# Fitting a minibinder to a SprT-like domain

Burying a greasy protein surface pays only if the polar groups around it are not stranded without water or partners. That is the problem posed by this bacterial SprT-like domain-containing protein, where nonpolar L31, I32, P82 and F85 share a site with N35, R39 and E89. Every structure and outcome here is computed, and no affinity has been measured.

The target: MKLTQTALPFKSKKRLRPGKSAGRSDTALRLIWENLVERFFPTHQELYSYTIIWSNRNQKRTLASCSIERKIVRVAKELNHPKFFGWVEPLLYHEMCHAVLKDNVYSINSRKQWHGPQFKALEKRHPLCAKLDEWIRSGGWLSAIRSHRSREYHKRLKKSLRVSQG

The starting 89-residue minibinder: QEELEEFYLDFEDLETNFFEKLESAPGSKFFIFLDEDDDIVQVVILFPDRSALLEVPKSKLEEFIKLADKILEKKGGKIFILEEEEDEE

This is the structural model for those sequences.
Amino acid sequence: MKLTQTALPFKSKKRLRPGKSAGRSDTALRLIWENLVERFFPTHQELYSYTIIWSNRNQKRTLASCSIERKIVRVAKELNHPKFFGWVEPLLYHEMCHAVLKDNVYSINSRKQWHGPQFKALEKRHPLCAKLDEWIRSGGWLSAIRSHRSREYHKRLKKSLRVSQG
Amino acid sequence: QEELEEFYLDFEDLETNFFEKLESAPGSKFFIFLDEDDDIVQVVILFPDRSALLEVPKSKLEEFIKLADKILEKKGGKIFILEEEEDEE
């Protein structure tokens, strides 16, 4: 068990590792996804069969995607940071609306991000989805990309300095 | 109404307002981001209608967890500890 849901507060710690196993969800993403199912789509038991993972480590073309055929939801790795993690829930809810309607549009940031009135009605049920849209429109996603690149750059610099010192 | 907040609080400076937000937001989830090289722990709190970022000194983390867990147990929330990957073999 990689993430402990705890009623025992101290010294509880779990090491998060990116899963390499096919069909295995990230524990934090899975928890948020299941909470959304309970809150918004309790009769849609098929949603529990989805695998929820972080995207690949070096590509940031889309904020998230949903493959209805493969039952896989991917979230951009740039959001796996405390500054941006609060956007994960409304983003997962957006992808859940695609899964419920079984449409093939899988990305918020793709050019095929057209959404009909039925999708918009579902999406509005989550109080943070409008705020997510505004955050994206105001350049928040671009800022998250730059922040992630900056963190990786500084991490590589520190690693280089440690190696040269011995 | 603050939609997605970032705020900086030392645990020593926590005030009644913080705990009021916890008590008014049942079903909250805490995600504690641990970095072995940092003496500050960042906590993301997911409320049903908002989220927040809190910073807790690592030396006070156990005390924070005890307080938060006590409140969240009554309100139906949960605490999750996330350790970021540090090493590759």

The binder lays strand residues F31, F33, V44 and L46 across the target's nonpolar patch, while its L4 rests against target G86 and W87. A script chooses the edits, and each candidate is compared with the incumbent, the best design so far.

## 1. K21L

With K21L in the binder's first helix, predicted affinity is essentially unchanged. Neither lysine nor leucine keeps a contact with the target, so the added hydrophobicity has no evident partner, although the binder shifts. The edit is dropped.

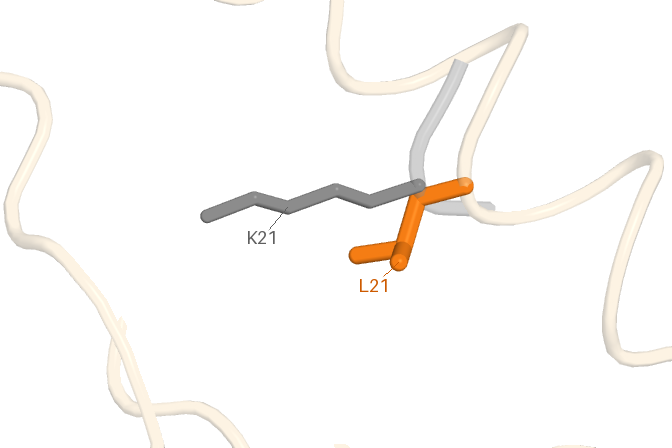
K21L, with no target residue close enough to draw; close-ups show the old side chain in gray, the new in orange and target residues in blue. Only one of the repeated predictions is pictured each time, with dashes for its possible hydrogen bonds; the discussion ignores those that don't recur across predictions.

## 2. E83Q

E83Q, in a loop after the binder's fourth strand, leaves the prediction level. Glutamate lies against target K13 and R15 and makes a backbone hydrogen bond with L16. Neutral glutamine keeps none of this in the shifted complex, suggesting that those contacts contribute little. E83 stays.

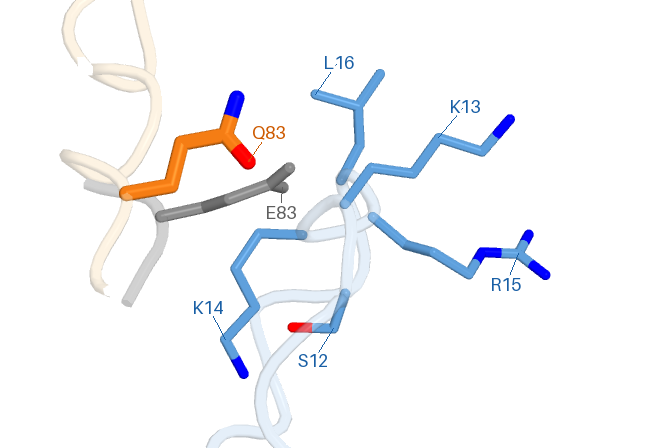
E83Q with target S12, K13, K14, R15 and L16.

## 3. V44L

V44L, on the second strand, is strongly disfavored by the calculation. Valine fits against target P82 and F85, whereas leucine meets I32 and E89. The displaced binder gains contacts elsewhere, including hydrogen bonds to target N35 and E89, but its F31 loses target I32 and F85. The longer side chain probably spoils a close fit, and valine is retained.

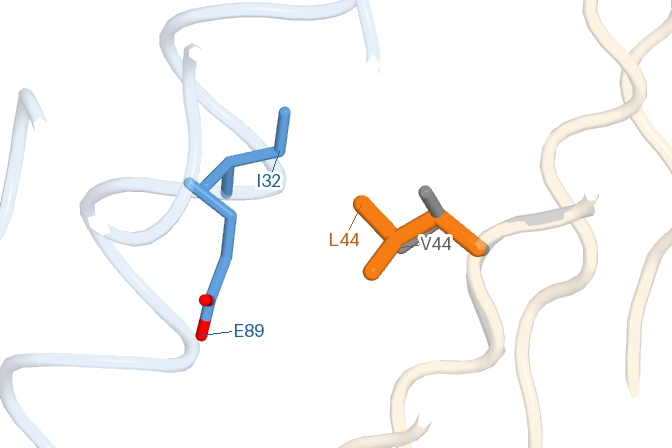
V44L with target I32 and E89, the old binder laid onto the new pose.

## 4. E62M

The calculation is indifferent to E62M in the second helix. Neither side chain engages the target consistently. A salt bridge appears between binder E84 and target K155 as the binder moves, but brings no net benefit. The incumbent stands.

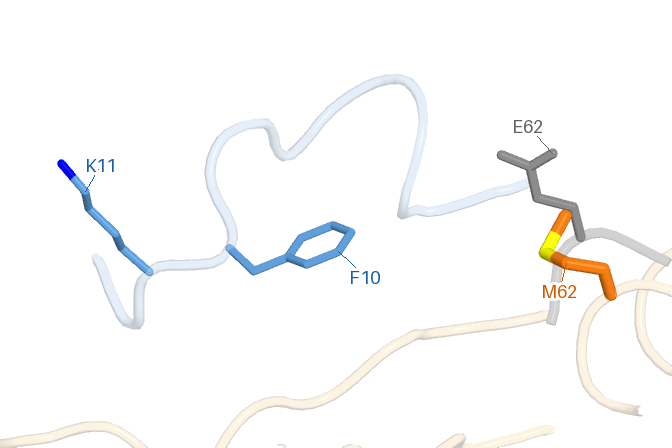
E62M with target F10 and K11.

## 5. K29L

With K29L on the first strand, predicted affinity increases. Lysine lies against target N35, while leucine only grazes I32 in an adjusted pose. So light a contact hardly explains the gain, though removing a charge beside a nonpolar patch may make it easier to bury. This candidate becomes the incumbent.

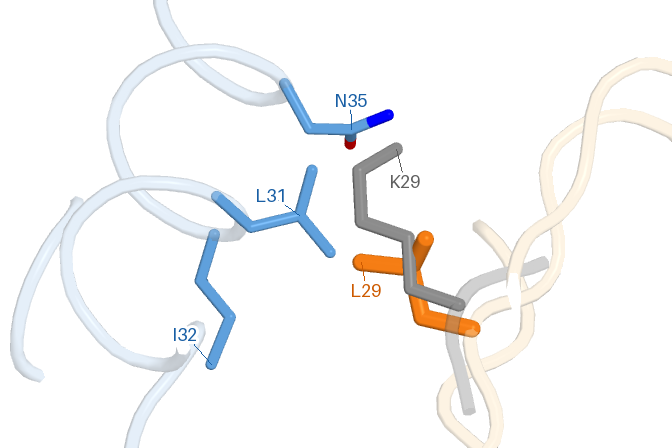
K29L with target L31, I32 and N35.

## 6. D37R

The loop edit D37R sharply decreases predicted affinity. In the incumbent, aspartate forms a salt bridge with target K158; with arginine, no reliable binding arrangement emerges. Putting a bulky positive group opposite a lysine plausibly turns attraction into repulsion. D37 is kept.

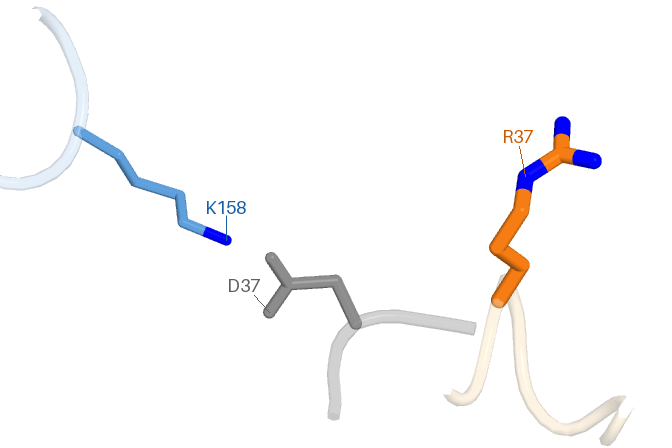
D37R with target K158, the variant laid onto the earlier design's pose.

## 7. E6P

E6P, in the N-terminal loop, makes little difference to predicted affinity. Neither residue holds on to the target. As the complex rearranges, binder L4 loses target W87 and binder E83 gains a salt bridge with target R15, changes that may offset each other. The proline is not adopted.

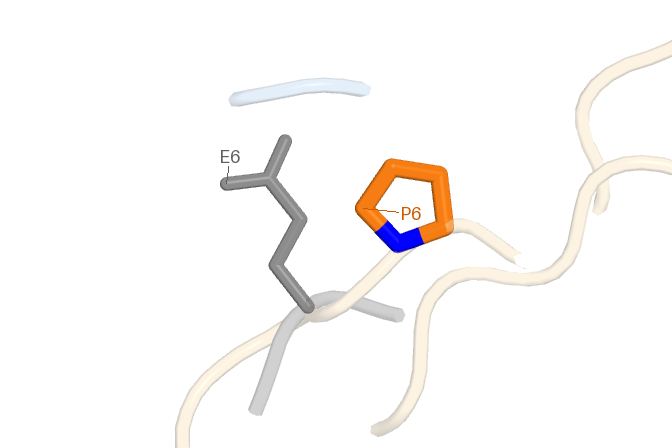
E6P, the old binder laid onto the new pose, with no target residue close enough to draw.

## 8. E3D

Shortening an acid in the same loop, E3D leaves predicted affinity about where it was. Glutamate brushes target W87, and after a shift aspartate brushes W135. Such glancing encounters probably bury little surface. E3 remains.

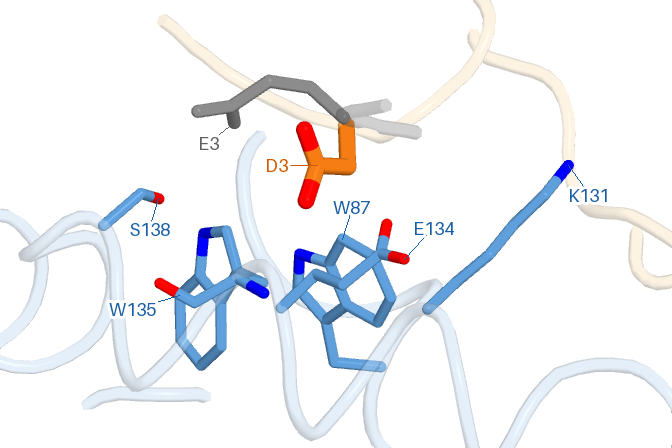
E3D with target W87, K131, E134, W135 and S138.

## 9. E62I

E62I in the second helix is neither favored nor disfavored. The binder moves, but branched isoleucine finds no lasting partner, just like glutamate and methionine. This position appears to offer no hydrophobic foothold, so the edit is set aside.

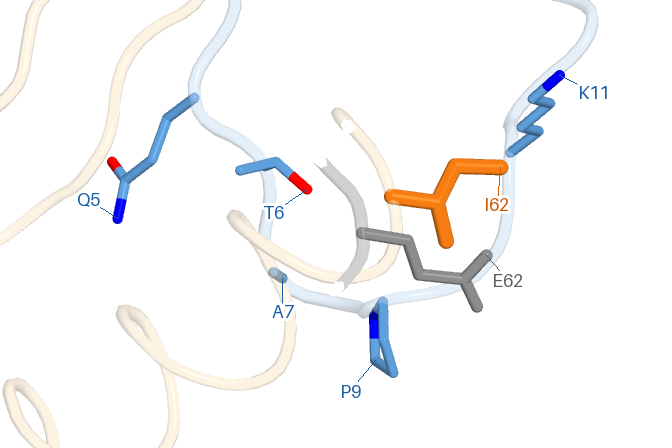
E62I with target Q5, T6, A7, P9 and K11.

## 10. Q1E

At the N terminus, Q1E has no appreciable effect on predicted affinity. Glutamine skims target K131. Glutamate could in principle pair with that lysine, but makes no persistent contact in the new pose, perhaps because chain ends are mobile. Q1 stays.

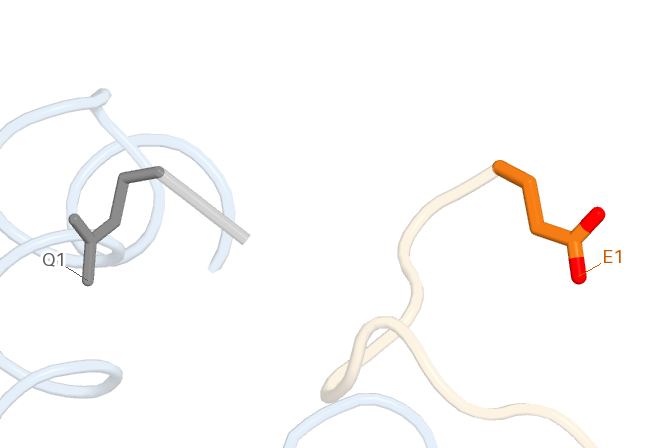
Q1E, the old binder laid onto the new pose, with no target residue close enough to draw.

## 11. Q42H

Q42H, on the second strand, is favored by the calculation. Both side chains rest against target P82, but histidine offers a flat ring, which often suits proline. The binder also resettles: its K78 meets target L31, and its I79 forms backbone hydrogen bonds with target G19 and S21. The gain may owe as much to this strand pairing as to the ring itself. The new incumbent carries K29L and Q42H.

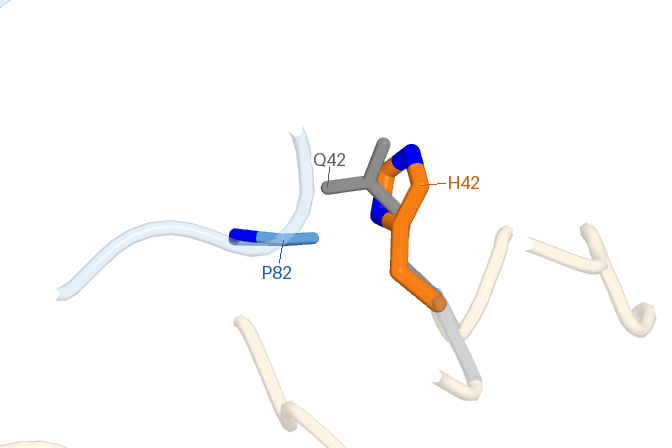
Q42H with target P82, the old binder laid onto the new pose.

## 12. P48K

With the loop edit P48K, predicted affinity decreases steeply. Proline's backbone accepts a hydrogen bond from target R39, whereas the lysine variant cannot be placed on the target with confidence. Lysine has the same backbone carbonyl, so the likelier causes are lost loop rigidity or a positive charge near the arginine. Proline is retained.

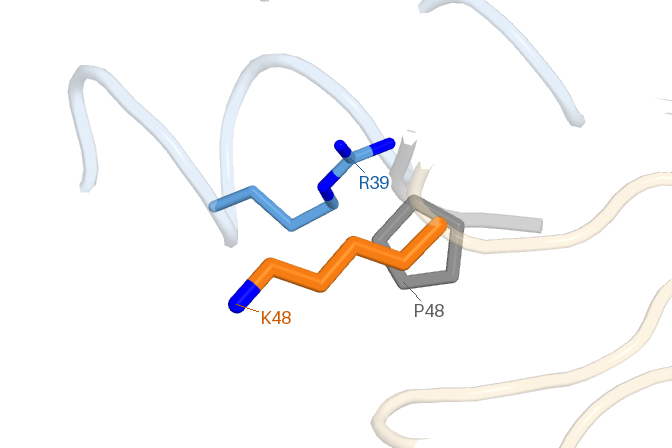
P48K with target R39, the variant laid onto the earlier design's pose.

## 13. L4F

L4F in the N-terminal loop comes out even in the calculation. Despite some movement, phenylalanine covers target G86 and W87 just as leucine does. The spot seems to accept either hydrophobic shape without rewarding the larger one. L4 stays.

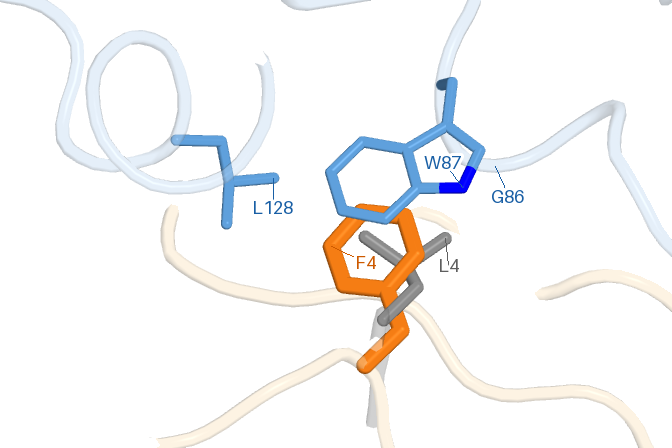
L4F with target G86, W87 and L128.

## 14. E3Y

Next door, E3Y leaves predicted affinity roughly flat. A faint contact with target W87 gives way to an equally faint one with K131 as the binder shifts. Two acids and an aromatic fare alike here, suggesting a peripheral position. The incumbent is unchanged.

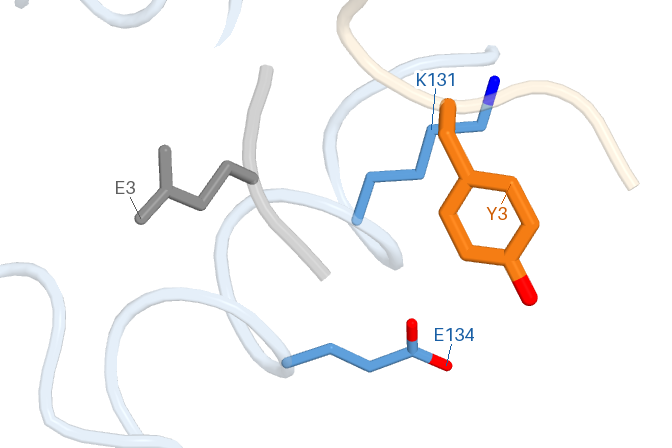
E3Y with target K131 and E134, the old binder laid onto the new pose.

## 15. I65G

I65G, in the second helix, is disfavored by the calculation. Isoleucine only just reaches target K20, and glycine makes no stable contact. The binder moves, its L29, K78 and I79 losing target I32, L31 and G19 respectively, and a new salt bridge from binder E85 to target K77 does not compensate. Glycine may weaken the helix and the core supporting the binding face. I65 is kept.

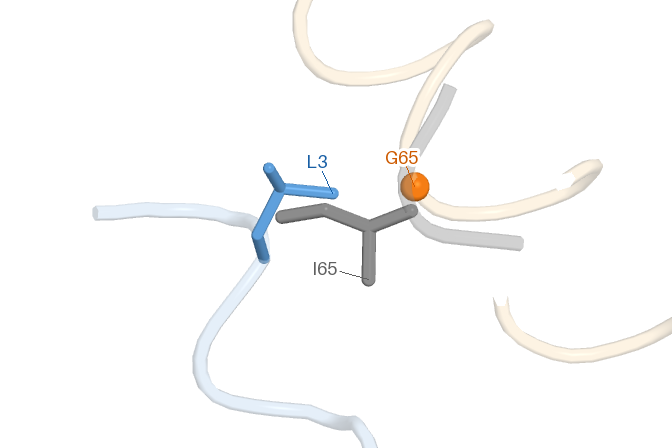
I65G with target L3, the old binder laid onto the new pose.

## The resulting design

The best design is candidate 11, combining K29L and Q42H. Its predicted affinity is far higher than the start's, and its interface is modelled with confidence.

Its sequence: QEELEEFYLDFEDLETNFFEKLESAPGSLFFIFLDEDDDIVHVVILFPDRSALLEVPKSKLEEFIKLADKILEKKGGKIFILEEEEDEE

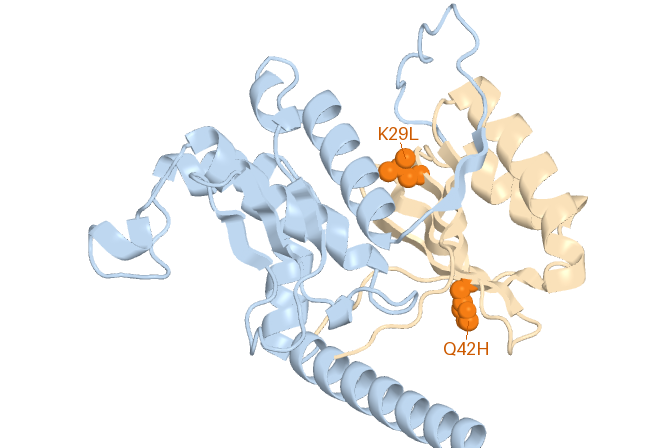
The final complex, with the target pale blue, the binder pale orange and the side chains that differ from the start as orange spheres.

## What this target wants

The predictions favor a closely fitted, largely nonpolar sheet. Binder L29, F31 and L46 cover target I32, while binder F33, H42, V44 and L53 gather around target P82, with F31, F33 and V44 also meeting F85. Binder position 29 prefers leucine to lysine, 42 histidine to glutamine, and 44 compact valine to leucine.

Alongside, the backbones of binder I79, I81 and E83 pair with the target's G19–G23 strand, and binder F80 nestles against target T27, A28 and L31. Around the rim, the predictions favor an acid at binder 37 facing target K158 and proline at binder 48 beside target R39. Leucine and phenylalanine serve equally at binder 4.

The calculations argue against extra length at binder 44, positive charge at 37 or 48, and glycine at 65. The edits tried at peripheral binder positions 1, 3, 6, 21 and 62 bring no predicted gain.